# Editing a nanobody against a bacterial DUF433 protein

The surface this nanobody covers on its target, a bacterial DUF433 domain-containing protein, is built from helices and their adjoining loops. It offers a tryptophan, a tyrosine and a patch of aliphatic side chains, with acidic and basic residues around them. Nothing here was made or assayed: all structures and effects on binding are computed.

Target: MERTKVKQRHPLIVKRRDICGGRPTIAGTRIKVSQIVLEYEHLGWTPDEIVRAHPHLTLSQIHAALAYYYDHPEEINEEMRESEELVESLKGEYAKRPTAEAV

Starting nanobody: QVQLVESGGGLVQAGGSLRLSCAASGSISRFALLGWYRQAPGKQRELVAAIILGVLISYADSVKGRFTLSRDNAKNTVYLQMNSLKPEDTAVYYCNVYGPYEYWGQGTQVTVSS

Co-folded model of the target and the binder:
């Protein structure tokens, strides 16, 4: 019988049904755990570089996202492969970026 | 500081092929996005193909099935293989990397004659 009902292992990580399709996010934000993991594990960014890219996050929140990942690697790895919303956000950002056309 | 140098552009007949290369002066594996944009005369710069977050490759609808993006991390080089070229592919093609910093190449001209 599994019943660790009074313990919260990852209190800074939440799954809300109407936010990012219920995927794990940092509480109080719309930042997915999978995004933090991609930046840290696959791109090799330091926690300080992640804060630079997400200045509203703390190092505590970043490490909490990584701790969740190490407890749930299959869940997060599959999400990273299927993260169409992240792709569209980056594509939209690049579509709006200024260029040096006024040369 | 990373410098990007494109090569492989030129003049080609419709139906032909070109392979663009983008040589980086440093590691490309750490950027959130790396790939190619293009800008035709009188049009806005548009994304052609990108590797996003190291795992996903995205193509503009107009080039799917004809263009192939690849990379060689050991050579710090990104490639765009362009097949079945059309006159509407005529543009300056720019190599780009983004996140946490952004760098652009100077661009390489591709001209497709009918």
């Amino acid at each position: 019988m599994e019943r660790t009902k009074v313990k919260q292992r990852h209190p800074l990580i939440v799954k809300r049904r109407d936010i990012c399709g219920g995927r794990p996010t940092i509480a109080g934000t719309r930042i997915k755990v999978s995004q933090i993991v991609l930046e840290y594990e696959h791109l090799g960014w330091t926690p300080d570089e992640i804060v630079r890219a997400h200045p509203h996050l703390t190092l505590s929140q970043i490490h909490a996202a990584l701790a969740y990942y190490y407890d749930h690697p299959e869940e997060i790895n599959e999400e990273m492969r299927e993260s169409e919303e992240l792709v569209e956000s980056l594509k939209g950002e690049y579509a709006k970026r200024p260029t040096a056309e006024a040369v | 500081q990373v410098q990007l140098v494109e090569s492989g552009g030129g003049l080609v007949q419709a139906g032909g092929s070109l392979r663009l290369s983008c040589a980086a002066s440093g590691s490309i594996s750490r950027f959130a996005l790396l790939g190619w944009y293009r800008q035709a005369p009188g049009k806005q710069r548009e994304l052609v193909a990108a590797i996003i977050l190291g795992v996903l490759i995205s193509y503009a609808d107009s080039v799917k099935g004809r263009f192939t993006l690849s990379r060689d991390n050991a050579k710090n080089t990104v490639y765009l293989q362009m097949n079945s070229l059309k006159p509407e592919d005529t543009a300056v093609y720019y190599c780009n990397v983004y996140g946490p910093y952004e760098y652009w190449g100077q661009g390489t001209q591709v001209t497709v004659s009918s």

Residues are numbered sequentially along each chain, not by an antibody scheme. At the start, the binder's CDR1 loop meets the target's W45, E49 and Y94. CDR2 lies against the target's L38, V87 and L90, and CDR3 reaches its W45, R52, Y94 and R97. Each design is made from, and compared with, the best so far, called the parent. Edits always refer to the binder.

## V55F

V55F, in CDR2, is predicted to boost binding. Neither valine nor phenylalanine holds a steady contact with the target here, but nearby the binder's L53 gains the target's L43, and its S58 gains the target's K91. The larger ring may help indirectly, by changing how the loop sits. This design becomes the parent.

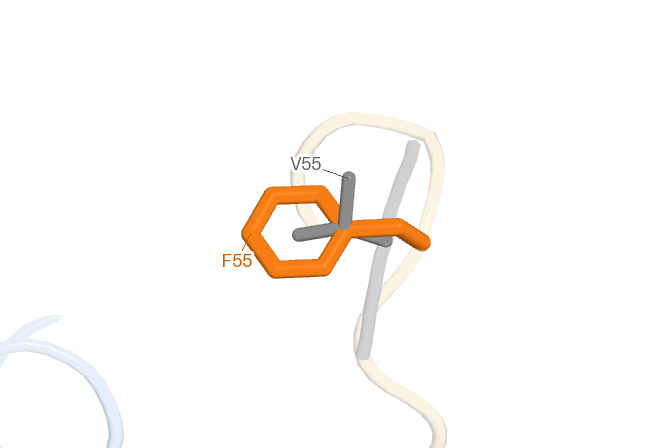
V55F, with the old binder laid onto the new pose and no target residue close enough to draw; close-ups show the old side chain in gray, the new in orange and target residues in blue. The close-ups each come from a single predicted structure, whose polar contacts are dashed; the discussion ignores those that don't recur across predictions.

## A32G

A32G leaves predicted binding about where it was. The CDR1 alanine rests against the target's W45 and Y94, whereas glycine only grazes these and L43. The binder's L53 picks up Y94, which may offset the missing methyl group. The parent is kept.

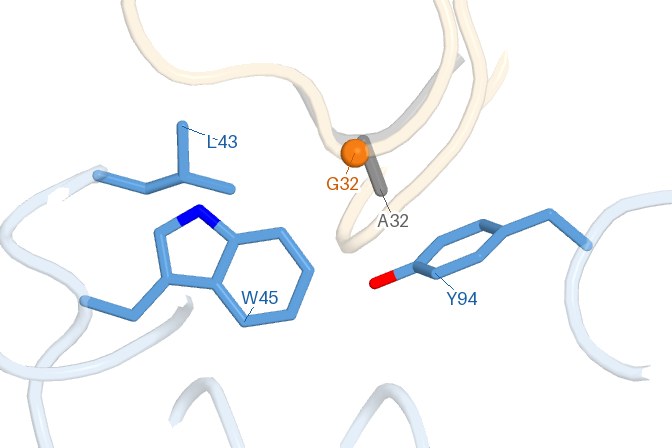
A32G with target residues L43, W45 and Y94.

## R30A and S58E

With R30A and S58E together, the nanobody is less likely to bind, by the model. In the parent, R30 of CDR1 forms a salt bridge with the target's E49 and a backbone hydrogen bond to its W45, while S58 touches its K91. The variant cannot be placed with confidence, so its contacts are unknown. Alanine cannot make the salt bridge, but the pair does not reveal each edit's share. Both are dropped.

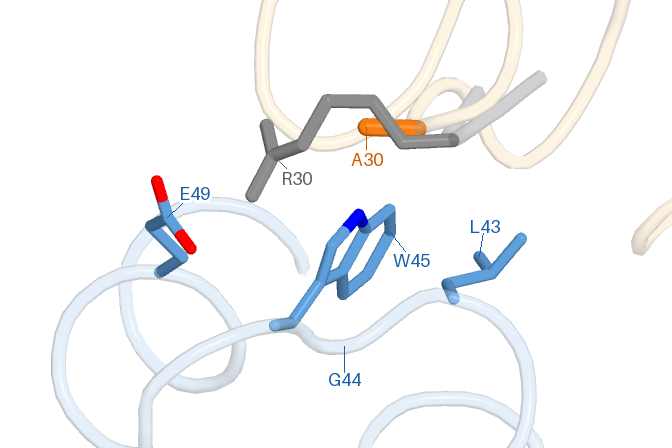
R30A with target residues L43, G44, W45 and E49.

## P100I

P100I is computed to be roughly neutral. Like the CDR3 proline, isoleucine lies against the target's W45 and E49, and it also reaches R52. Elsewhere, the binder's R30 gains a hydrogen bond to the backbone of target G44, and its L47 and I52 meet target K91 and L90, while S58 loses K91. Added contacts need not improve a design, and proline stays.

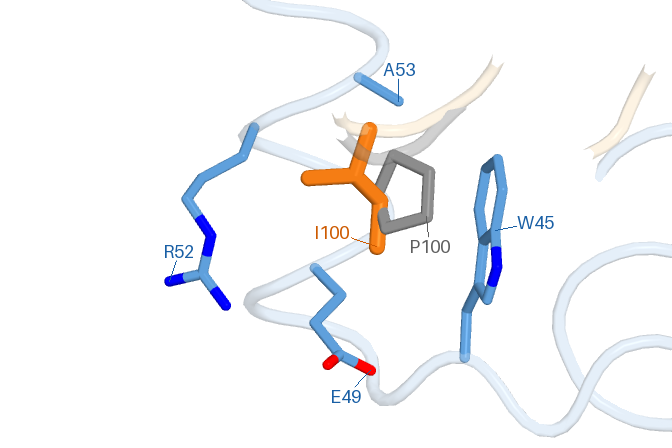
P100I with target residues W45, E49, R52 and A53.

## I57T

The model finds I57T about as likely to bind as the parent. Neither side chain at this CDR2 position makes lasting contact with the target, which probably explains why a smaller, more polar residue is tolerated. The edit is not carried forward.

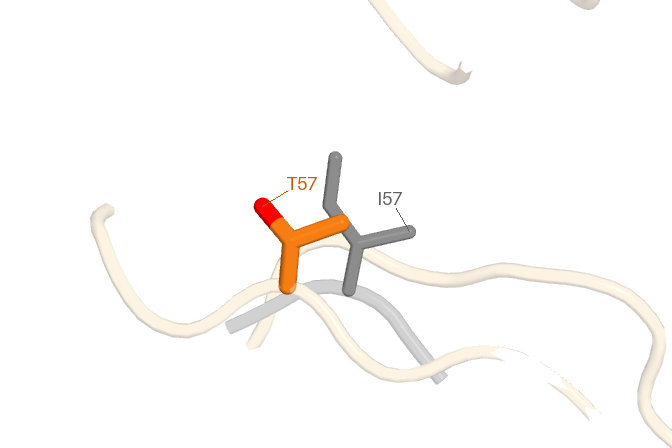
I57T, with no target residue close enough to draw.

## R30G and Y98K

Combining R30G and Y98K is predicted to diminish binding. Glycine removes the charge that pairs with the target's E49, and lysine replaces a CDR3 ring that lies against the target's Y94 and R97. No reliable pose emerges, and either edit or both could be responsible. The parent stands.

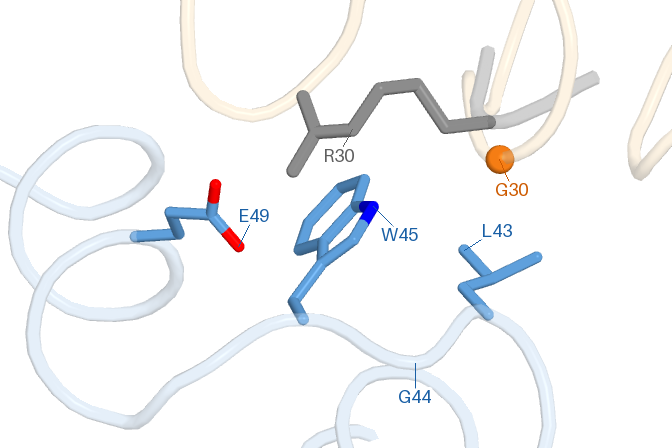
R30G with target residues L43, G44, W45 and E49.

## R30L

R30L is computed to be strongly unfavorable. The model again fails to settle on a pose, this time from a single edit. Leucine offers bulk but no charge to pair with the target's E49. Since the alanine and glycine variants also lack that charge, the likely lesson is that the salt bridge helps anchor the binder. R30 is retained.

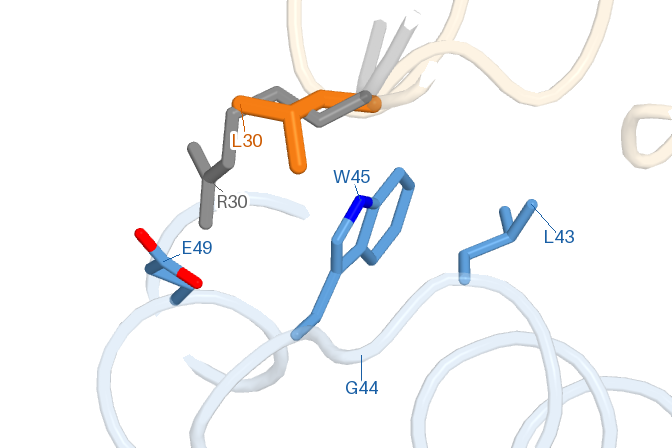
R30L with target residues L43, G44, W45 and E49.

## L33M

L33M makes little difference to predicted binding. Methionine keeps the CDR1 leucine's contact with the target's Y94 and extends to A95. One hydrophobic side chain seems to serve as well as the other, so the parent is unchanged.

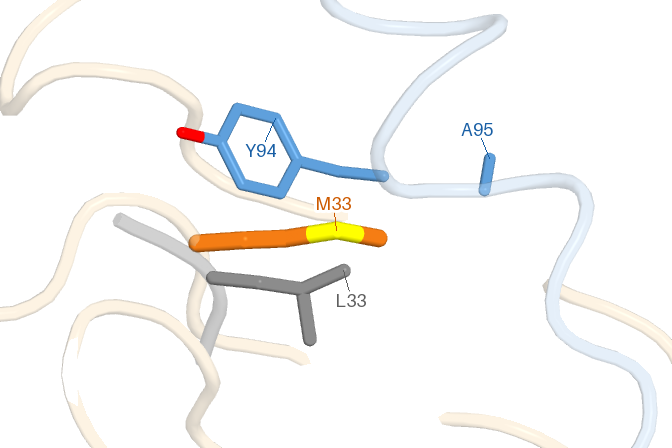
L33M with target residues Y94 and A95.

## Y98R

For Y98R, the computed effect is close to nil. Tyrosine lies against the target's Y94 and R97; arginine gives up Y94 but stays against R97 and hydrogen-bonds to its backbone. Meanwhile R97 loses its hydrogen bond with the binder's N96 and its salt bridge with the binder's E102. Gains and losses appear to cancel, and tyrosine remains.

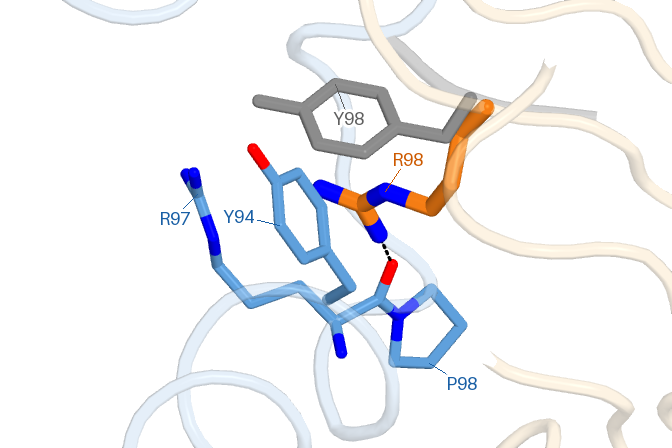
Y98R with target residues Y94, R97 and P98.

## L33V

L33V is predicted neither to boost nor to diminish binding appreciably. The shorter valine still reaches the target's Y94. With leucine, methionine and valine all comparable, this position seems to accept hydrophobic side chains of varied length. The parent keeps leucine.

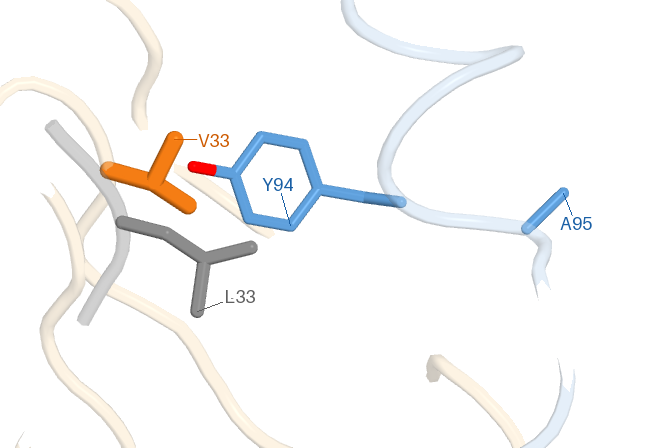
L33V with target residues Y94 and A95.

## L53M

L53M is predicted to boost binding greatly. The CDR2 leucine sits among the target's L38, L43 and L90, and methionine holds these while adding Y94. Its longer, unbranched chain probably fits this hydrophobic patch more fully. CDR3 changes too: the binder's P100 gains a backbone hydrogen bond to the target's R52, and its Y101 meets target E49, although S58 loses target K91. This design is the new parent.

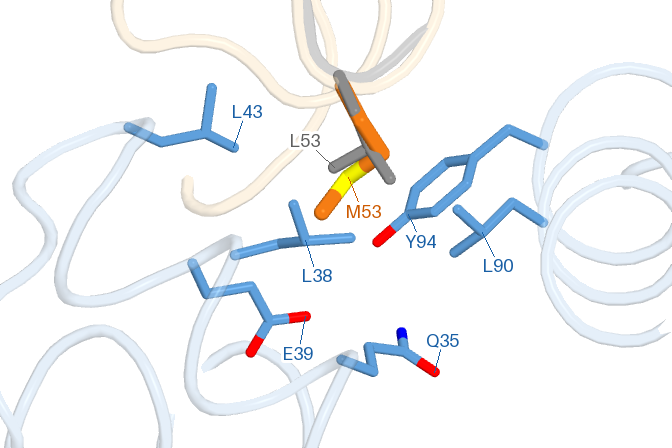
L53M with target residues Q35, L38, E39, L43, L90 and Y94.

## L34V and L56V

The pair L34V and L56V is computed to be favorable. Position 34, in CDR1, has no steady target contact before or after. In CDR2, L56 touches the target's V87, L90 and K91, and valine keeps V87 and K91, while the binder's M53 gains target E39. The smaller side chains may let the loops settle differently, but neither edit can be credited alone. Both are carried forward.

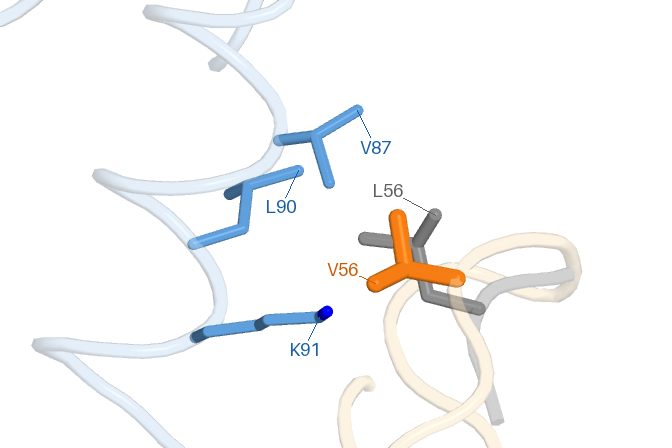
L56V with target residues V87, L90 and K91.

## G99R

G99R makes the nanobody much less likely to bind, by the model. The CDR3 glycine only brushes the target's W45. Arginine presses against the target's W45, A53 and Y94 and hydrogen-bonds to the A53 backbone. Yet the binder's M53 loses target E39 and Y94, even as its I52 gains L90. The bulky newcomer may disturb a better fit nearby, or the loop may need glycine's flexibility. The edit is discarded.

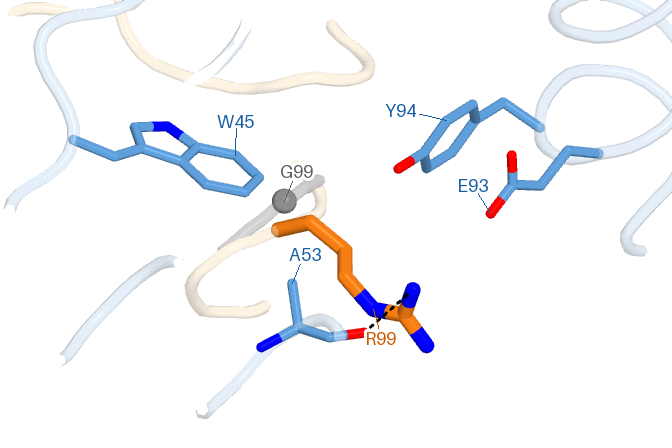
G99R with target residues W45, A53, E93 and Y94.

## M53G

M53G is predicted to diminish binding sharply. Methionine spans the target's L38, E39, L43, L90 and Y94, while glycine hardly reaches the patch. Contacts also shuffle elsewhere: the binder's framework Y37 trades target R97 and T99 for a hydrogen bond to the A95 backbone. The order of methionine, then leucine, then glycine suggests that filling this patch matters. M53 stays.

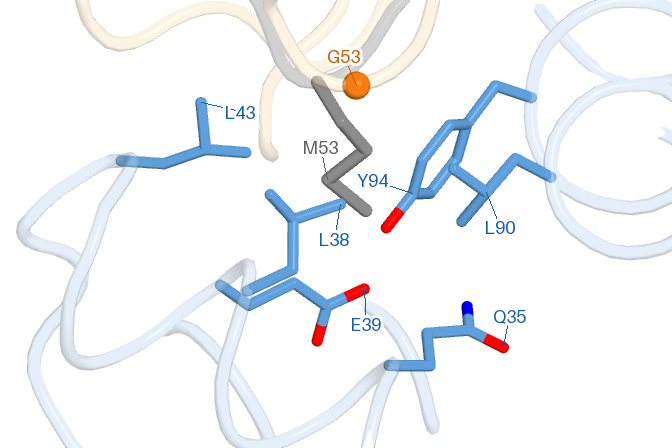
M53G with target residues Q35, L38, E39, L43, L90 and Y94.

## F55V

F55V, a return to the starting residue, is computed to be highly unfavorable. In the current parent, the phenylalanine lies against the target's L38 and L90, contacts it lacked when first introduced. Valine makes no steady contact, and the binder's Y37 loses its hydrogen bond to target R97. The ring now seems to help cover the hydrophobic patch directly, and it is kept.

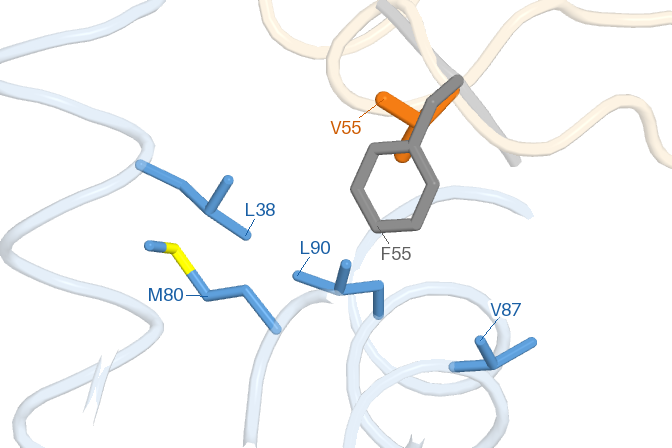
F55V with target residues L38, M80, V87 and L90.

## S29P

With S29P, the model rates binding as far less likely. The CDR1 serine only skims the target's L43, so its contacts do not explain the result, and the variant has no trustworthy pose. Proline restricts the backbone and might distort the loop that presents the neighboring R30. Serine is retained.

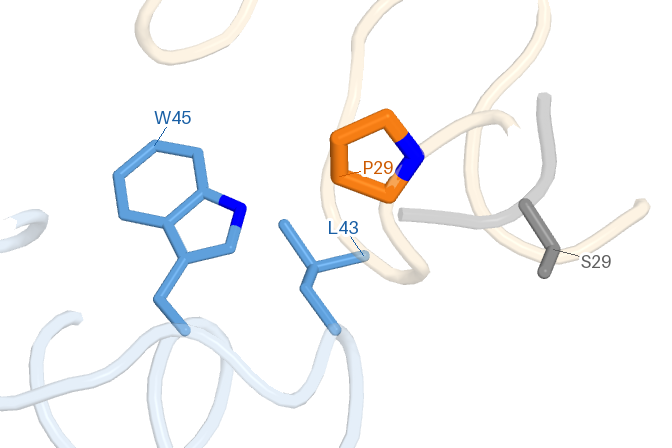
S29P, with the variant laid onto the parent's pose, beside target residues L43 and W45.

## F31V and P100I

Together, F31V and P100I are predicted to diminish binding substantially. The CDR1 phenylalanine grazes the target's L43, and valine is similarly marginal at L43 and W45. Isoleucine again adds the target's R52 to W45 and E49. Elsewhere, the binder's F55 shifts from target L38 to H42, its I52 loses target A95, and its R45 loses target A102. P100I was neutral in an earlier parent, so suspicion falls on F31V, perhaps through loop shape, but that edit is never tried alone. Neither is kept.

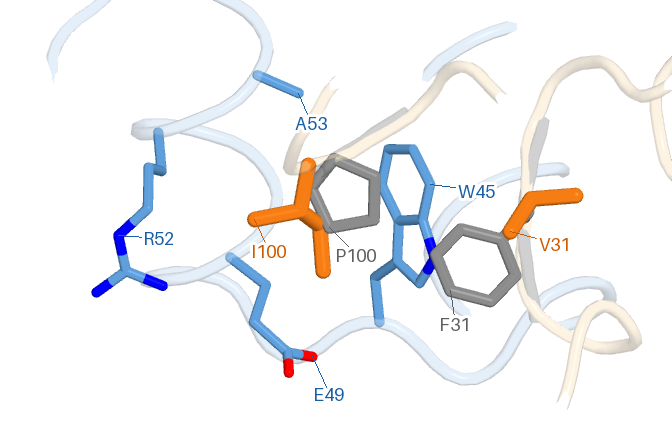
P100I, from the design that also carries F31V, with target residues W45, E49, R52 and A53.

## I52R

I52R is computed to be very unfavorable. The CDR2 isoleucine lies against the target's Y94 and A95. Arginine keeps A95, touches K91 and hydrogen-bonds to its backbone, but loses Y94. The binder's framework residues Y37, R45 and L47 also lose their contacts with target T99, A102 and A95, respectively. A long, charged side chain probably suits this nonpolar spot poorly, especially beside a lysine. The parent stands.

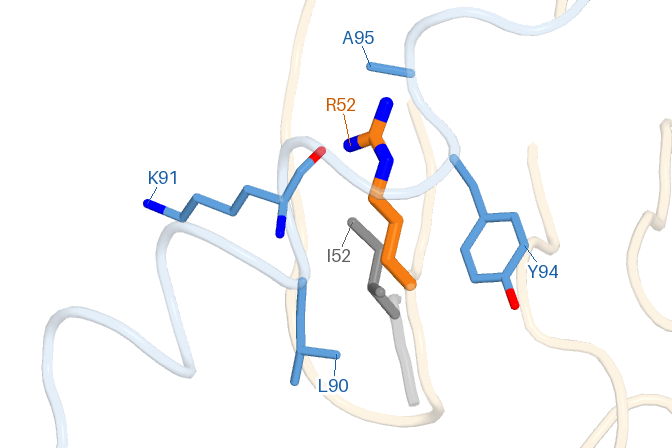
I52R with target residues L90, K91, Y94 and A95.

## The resulting design

The best design carries L34V, L53M, F55 from the V55F edit, and L56V. It is predicted to bind far better than the starting nanobody, and its interface is modeled with confidence.

Final nanobody: QVQLVESGGGLVQAGGSLRLSCAASGSISRFALVGWYRQAPGKQRELVAAIIMGFVISYADSVKGRFTLSRDNAKNTVYLQMNSLKPEDTAVYYCNVYGPYEYWGQGTQVTVSS

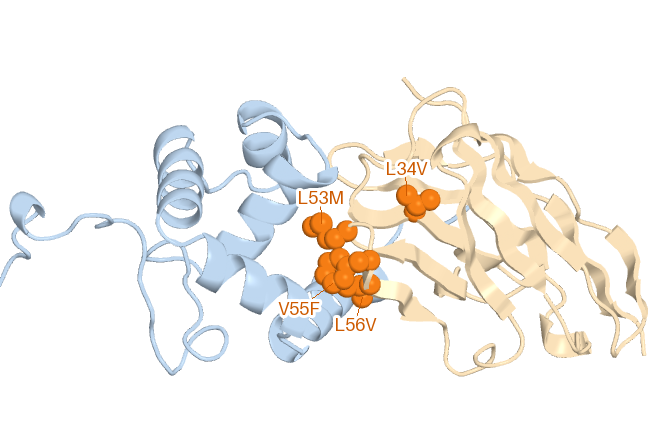
The whole final complex, with the target in pale blue, the binder in pale orange and side chains that differ from the start as orange spheres.

## What this target wants from a binder

The predictions favor hydrophobic CDR2 side chains over the target's L38, L43, L90 and Y94: methionine at binder position 53, phenylalanine at 55 and isoleucine at 52. Valine at 56, beside the target's V87 and K91, is favored in combination with V34. In CDR1, the predictions favor arginine at 30, opposite the target's E49.

The binder's Y37, N96, Y98 and E102 gather around the target's R97, though only Y98 was varied, and arginine serves about as well there. Binder positions 32, 33, 57 and 100 also tolerate the single edits tried, without predicted gain.

The changes to avoid, by the model, are removing the charge at 30, shrinking 53 or 55, putting arginine at 52 or 99, placing proline at 29, and pairing F31V with P100I. A new hydrogen bond is not enough to favor an edit, particularly when it comes at the expense of nonpolar contact with the target's Y94.